Mutation trials on a minibinder against dynein light chain roadblock

Target, dynein light chain roadblock: MSRIQGQKGVQGIIIVNAEGIPIKTTMDNSTTVQYAGLIHQLVMKARSTIRDVDPQNDLTFLRIRSKKNEIMIAPGKRTILLQTLLQRGLQ

Starting binder: MITVKIRFEIDEDGDLDIIIEVKNDKGLPIRVIIRYYIDINIDSIPKLKKSTKSLAKDLVKLLAELYPEMLKEDPIEIIIEEEEEEEEEEEEEQ

The predicted pose of the binder on its target:
Amino acid sequence: MSRIQGQKGVQGIIIVNAEGIPIKTTMDNSTTVQYAGLIHQLVMKARSTIRDVDPQNDLTFLRIRSKKNEIMIAPGKRTILLQTLLQRGLQ
Amino acid sequence: MITVKIRFEIDEDGDLDIIIEVKNDKGLPIRVIIRYYIDINIDSIPKLKKSTKSLAKDLVKLLAELYPEMLKEDPIEIIIEEEEEEEEEEEEEQ
Repeated sequence: MSRIQGQKGVQGIIIVNAEGIPIKTTMDNSTTVQYAGLIHQLVMKARSTIRDVDPQNDLTFLRIRSKKNEIMIAPGKRTILLQTLLQRGLQ
Repeated sequence: MITVKIRFEIDEDGDLDIIIEVKNDKGLPIRVIIRYYIDINIDSIPKLKKSTKSLAKDLVKLLAELYPEMLKEDPIEIIIEEEEEEEEEEEEEQ
């Protein structure tokens, strides 16, 4: 019997380095590569956006919420933690 | 057509949130929350609004790759709507 991952609502966790390369993942390879690359680009753009106007500020957190899922993104000094959650309450 | 709505909020802790909602004609919104530290320089706000529009355009392209079933079917025409307090316009010239 296949088992649902042990965390309700958690779809996966991906850790990427500063270059956007995944270093730890619970998701399949194609999803990991796609999410890592796209989210790394978004994080870099969001950081640039605030630093260009307020250099003493920085990005602390991103969240993308859709009907399908929620992606929470926590950038750090050397890594980006990406956690995806299935949307609760959707059918 | 893809509609983008942008608003700026200061939460109860004083953090700056930029909230970007992206939807196509089907009305299936994707909401993105971008949080920065508090203490934003008030003189930076006009430049921040301009930079956020650029970020939003890039965000639409990224979201179309993450959620192709929701965005890629439409032509890429982006309409940005700001939901902030009224913006001072250039005074009407005589």

All structures and mutation effects described here were computed, not measured in experiments.

Trial 1 introduced Y36W, N41L and M70P into the starting binder, the initial template. The variant ranked far worse and could not be placed reliably on the target. Binder Y36, on strand 3, had hydrogen bonded to the backbone of target A46 and rested against target I50 and L59. Binder loop residues N41 and M70 had met target D54 and S66, respectively. Tryptophan may have fitted the tyrosine site poorly, but no mutation was isolated.

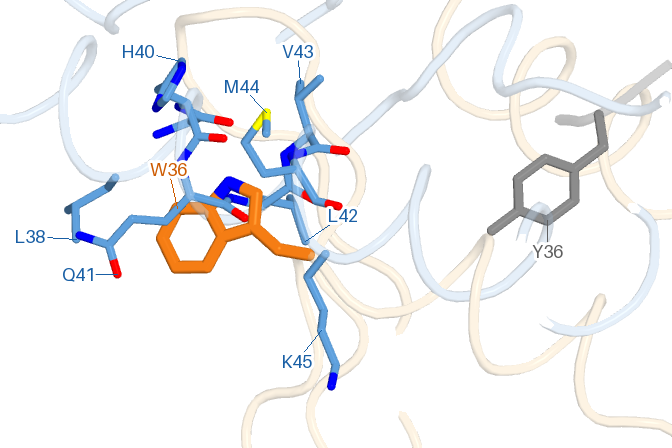
Y36W laid onto the template's pose near target L38 through K45, with the old side chain gray, the new one orange and target residues blue. Throughout, dashed lines are the polar contacts of just the one model drawn; some don't hold up in repeat predictions, and the text doesn't count them.

Trial 2 made T52N, L62I and L66V in helix 1 and scored far below the template. Binder N52 and I62 matched their predecessors' contacts, but the shorter V66 lost target Y35 while keeping target L38. Packing also fell away at binder Y37 and S44. The beta-branched replacements may have suited the helix less well than leucine.

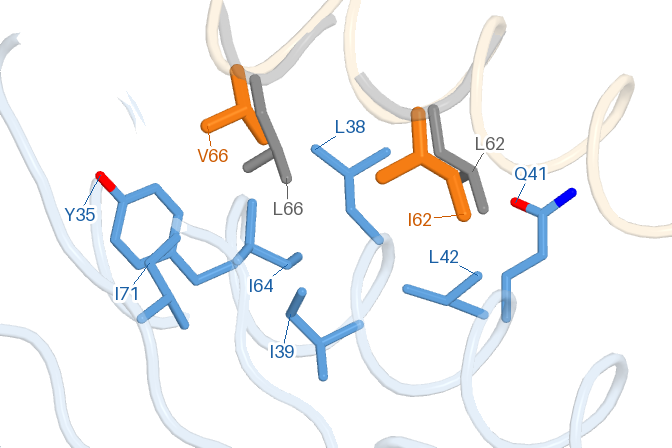
L62I and L66V with target Y35, L38, Q41 and L42.

Trial 3, I34M with L48S, was predicted to be severely damaging. No dependable complex emerged, leaving the new contacts unknown. Binder I34 had lain against target L62, and binder L48 against target V53, so hydrophobic packing may have suffered on both strand and helix.

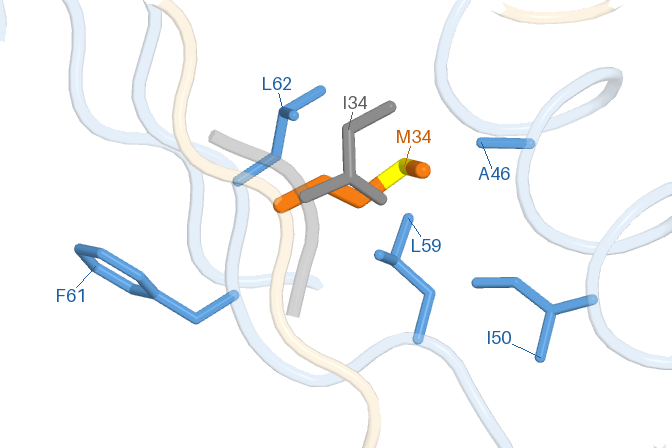
I34M with target A46, I50, L59, F61 and L62.

Trial 4 combined I38K and S44E. It ranked better and became the template. Binder loop residue I38 had only grazed target N57, whereas K38 lay along target Q56 and N57 and made a backbone hydrogen bond to the latter. Binder E44 stayed against target V53 but lost serine's hydrogen bond to its backbone. Lysine plausibly suited the polar target loop, although the two effects were not separated.

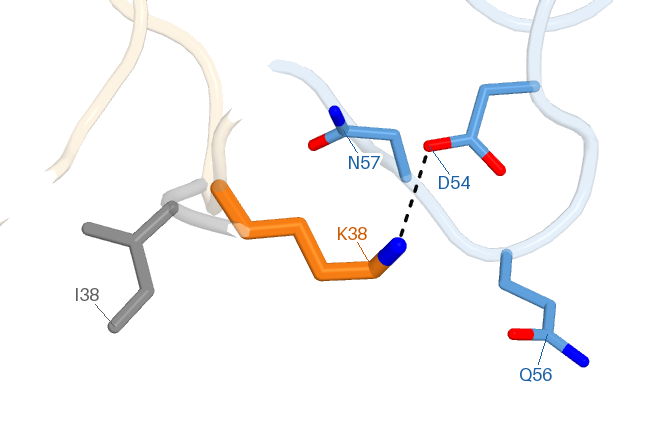
I38K with target D54, Q56 and N57.

Trial 5 tried S51E, L55F and E69D, which left the ranking about level and were not retained. In helix 1, binder F55 exchanged target T49 for L42, while binder E51 brought a negative charge close to target D52. Binder D69 preserved the salt bridge to target K68. Aromatic packing may have offset repulsion, or each change may have mattered little.

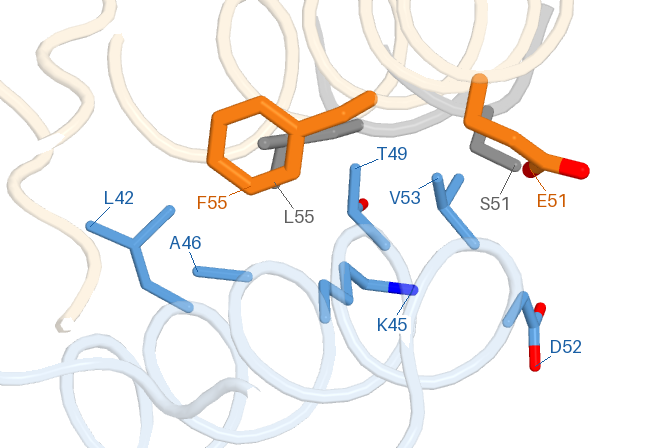
L55F and S51E with target L42, K45, A46, T49 and D52.

In trial 6, I34L and R35E were predicted to be tolerated, without a gain that would change the template. Binder L34 reached target A46 and L59 as well as L62. Binder E35 kept the backbone pairing with target T60 and F61 and added a salt bridge to target R63. Lost packing at binder I30 and Y36 may have balanced these additions.

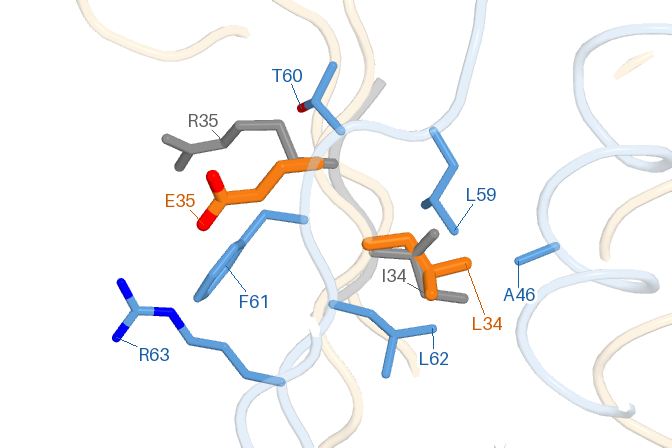
R35E and I34L with target A46 and L59 through R63.

Trial 7 brought in Y36H, L55N and D58Y, and the modelled interaction got much weaker. Binder H36 retained only target I50, losing the hydrogen bond to target A46. Binder N55 hydrogen bonded to target K45 and T49 but covered less of that helix than leucine. Binder Y58 traded the salt bridge with target K45 for a hydrogen bond to target Q41. The new polar contacts apparently could not replace what was lost.

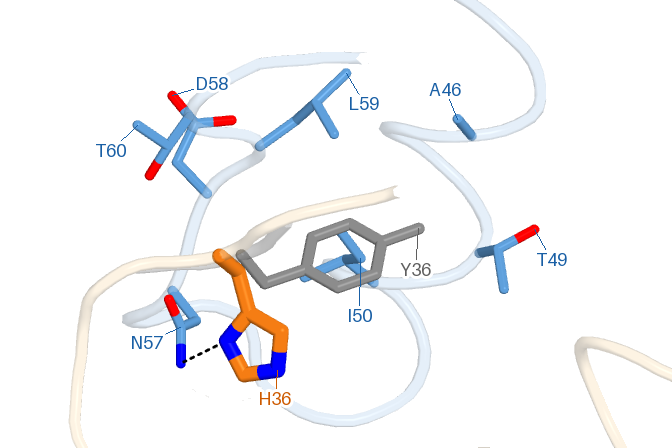
Y36H with target A46, I50, D58 and L59.

Trial 8, L62M with M70T, scored about the same as the template and was set aside. Binder M62, flexible and still hydrophobic, kept target L38 and L42 and reached target Q41. Binder T70 lost methionine's contact with target S66, suggesting that this loop contact was dispensable.

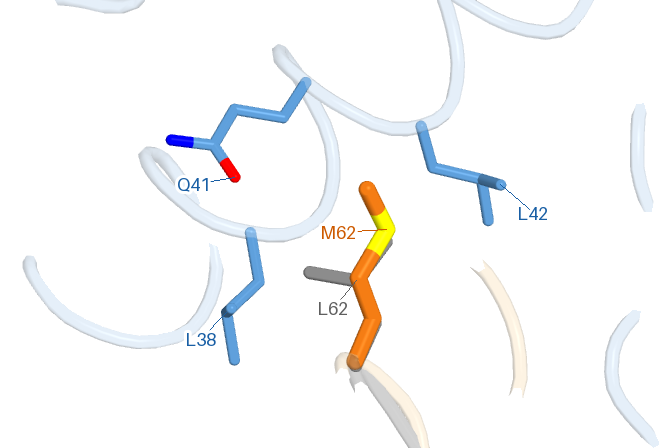
L62M with target L38, Q41 and L42.

Trial 9 combined Y36F, L62A and L63Q and ranked far worse. Binder F36 kept much of tyrosine's packing but, lacking the hydroxyl, lost the bond to target A46. In helix 1, the small A62 scarcely reached target L38 and L42, and the polar binder Q63 only skimmed target I64. Any of these losses could have contributed.

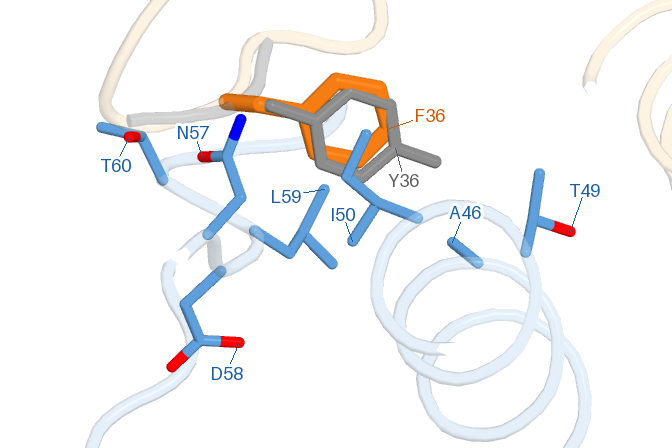
Y36F with target A46, I50, D58 and L59.

With D39S, E44D and E69K in trial 10, the modelled interaction was essentially unchanged, and the template stayed. Binder position 39 remained at the fringe of target D54 and N57, and binder D44 still met target V53. The charge reversal at binder position 69 removed the salt bridge to target K68, which therefore seemed to contribute little.

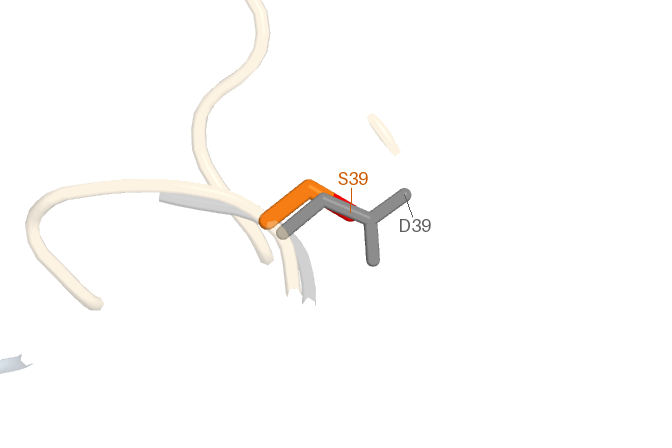
D39S, with no target residue near enough to be drawn.

Trial 11 paired K38L with L59F and scored below the template. Binder L38 lost the packing against target Q56 and the backbone hydrogen bond to target N57, resembling the original isoleucine. Binder F59 kept target L42 and added target L62, but packing was lost at binder I30, Y36 and S51. The result fitted a preference for lysine beside the target loop, though the bulkier ring may have shared the blame.

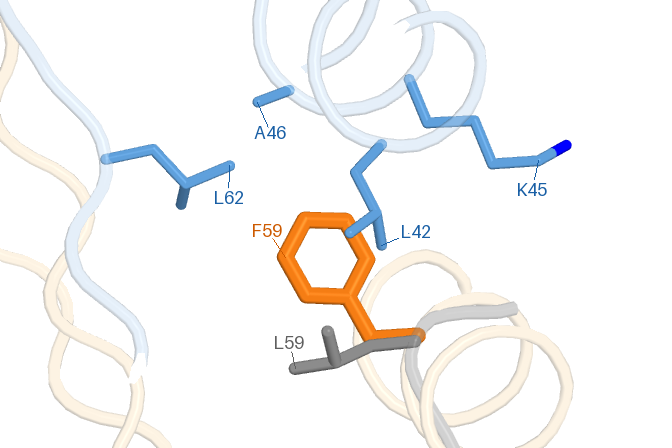
L59F with target L42, K45, A46 and L62.

In trial 12, R31G, V32K and Y37L were predicted to be highly damaging, and the binder's placement became uncertain. Binder R31 and Y37 had made backbone bonds to target R65 and D58, respectively, while binder V32 had covered target I64. Glycine may have loosened the strand, and lysine may have put a charge against a hydrophobic surface.

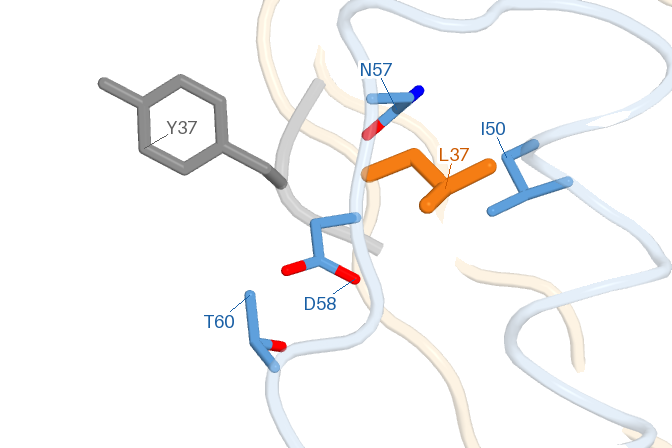
Y37L laid onto the template's pose, with target I50, N57, D58 and T60.

Trial 13 introduced R31E, I33F and D58L. The set was predicted to be advantageous and was carried forward as the template. Binder E31 kept its backbone bond to target R65 and formed a salt bridge with target R63. Binder F33 also preserved the strand pairing and laid its ring against target F61 and R63. Binder L58 gave up the salt bridge to target K45 but stayed against it, and binder S54 gained a hydrogen bond to that lysine. Better charge and shape matching along the strand was a plausible cause, though no single mutation could be credited.

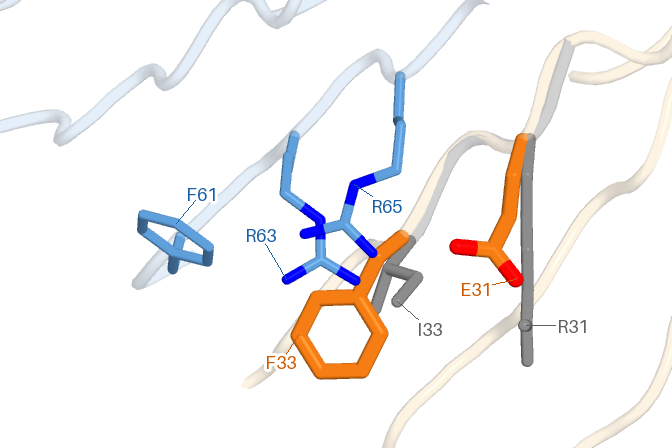
I33F and R31E with target F61, R63 and R65.

Trial 14 made Y36G, T52V and L59A, which ranked worse than the new template. Without a side chain, binder G36 lost tyrosine's hydrogen bond and packing, and binder A59 hardly reached target L42. Binder position 52 remained marginal to target T49. Underfilled space at the interface was the likely cost.

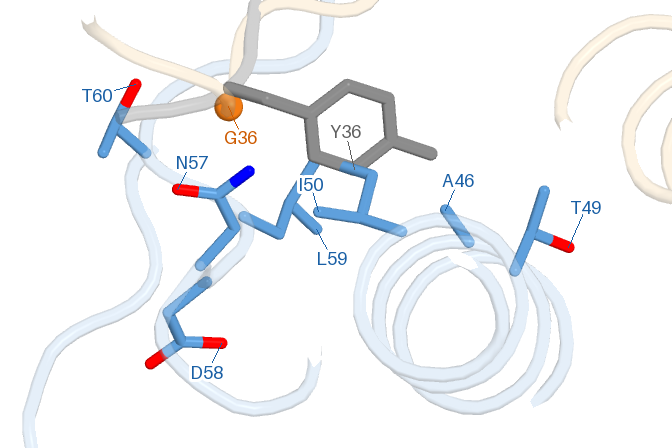
Y36G with target A46, I50, D58 and L59.

Trial 15 tested R35L, L59F and E69R, and the modelled interaction got weaker. Binder L35 left the backbone pairing with target T60 and F61 to sit among target A46, L59 and L62. The pose shifted, with binder V32 and I34 taking over the backbone bonds to target R65 and R63. Binder F59 still met target L42, and binder R69 found no stable partner. The hydrophobic leucine may have drawn the strand out of register.

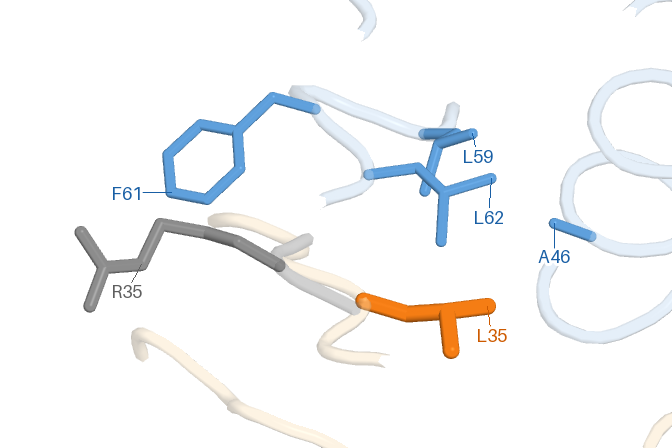
R35L with target A46, L59, F61 and L62, the old binder laid onto the new pose.

Trial 16, I30V with R35F, scored below the template. The shorter binder V30 drew back from target S66. Binder F35 settled against target L42, A46, L59 and L62, and the backbone pairing slipped as it had with leucine, separating binder F33 from target F61. Since arginine and glutamate both preserved the register, a charged residue at binder position 35 may have helped orient the strand.

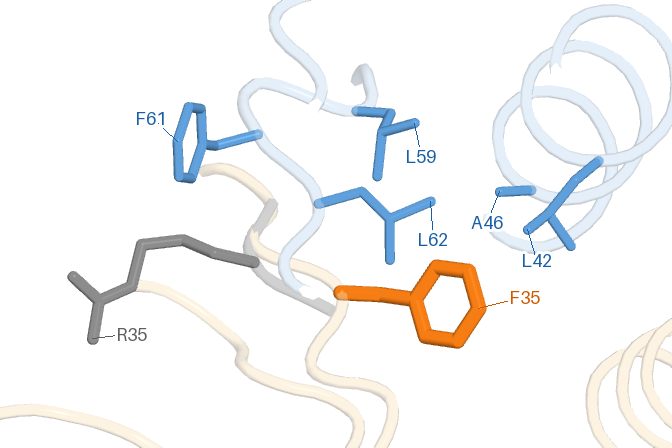
R35F with target L42, A46, L59, F61 and L62, the old binder laid onto the new pose.

The best design came from trial 13 and carried R31E, I33F, I38K, S44E and D58L. It ranked better than the start, and its interface was predicted with confidence.

Final binder: MITVKIRFEIDEDGDLDIIIEVKNDKGLPIEVFIRYYKDINIDEIPKLKKSTKSLAKLLVKLLAELYPEMLKEDPIEIIIEEEEEEEEEEEEEQ

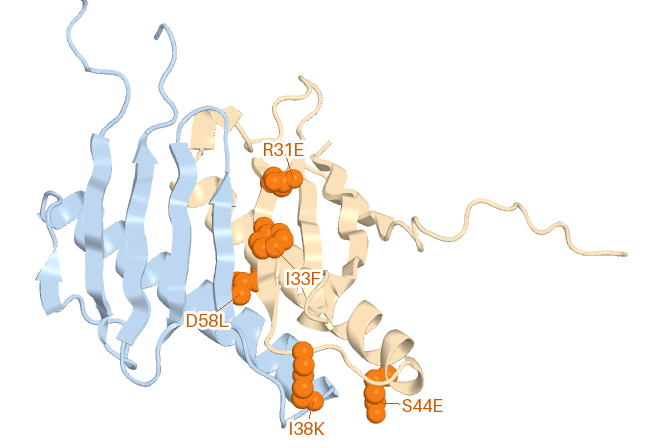
The whole final complex, with the target pale blue, the binder pale orange and side chains that differ from the start as orange spheres.

The predictions favored a binder that paired a strand with target T60 through R65 and laid a helix over the adjoining hydrophobic surface. Because mutations came in groups, the preferences at single positions remained inferences. On the binder's strand and following loop, they pointed to an acidic residue at 31 near target R63, a hydrophobic one at 32 against target I64, an aromatic at 33 against target F61, and a charged one at 35. They also favored tyrosine at 36, for both packing and its bond to target A46, and lysine at 38 beside target D54, Q56 and N57.

On the binder's helix, the predictions favored substantial hydrophobic side chains at 55, 59, 62, 63 and 66, covering target Y35, L38, L42, A46 and I64. Leucine was acceptable at binder position 58, while positions 39, 69 and 70 tolerated some change. The predictions argued against replacing binder Y36, putting large hydrophobic residues at 35, or making the helix's contact leucines small or polar.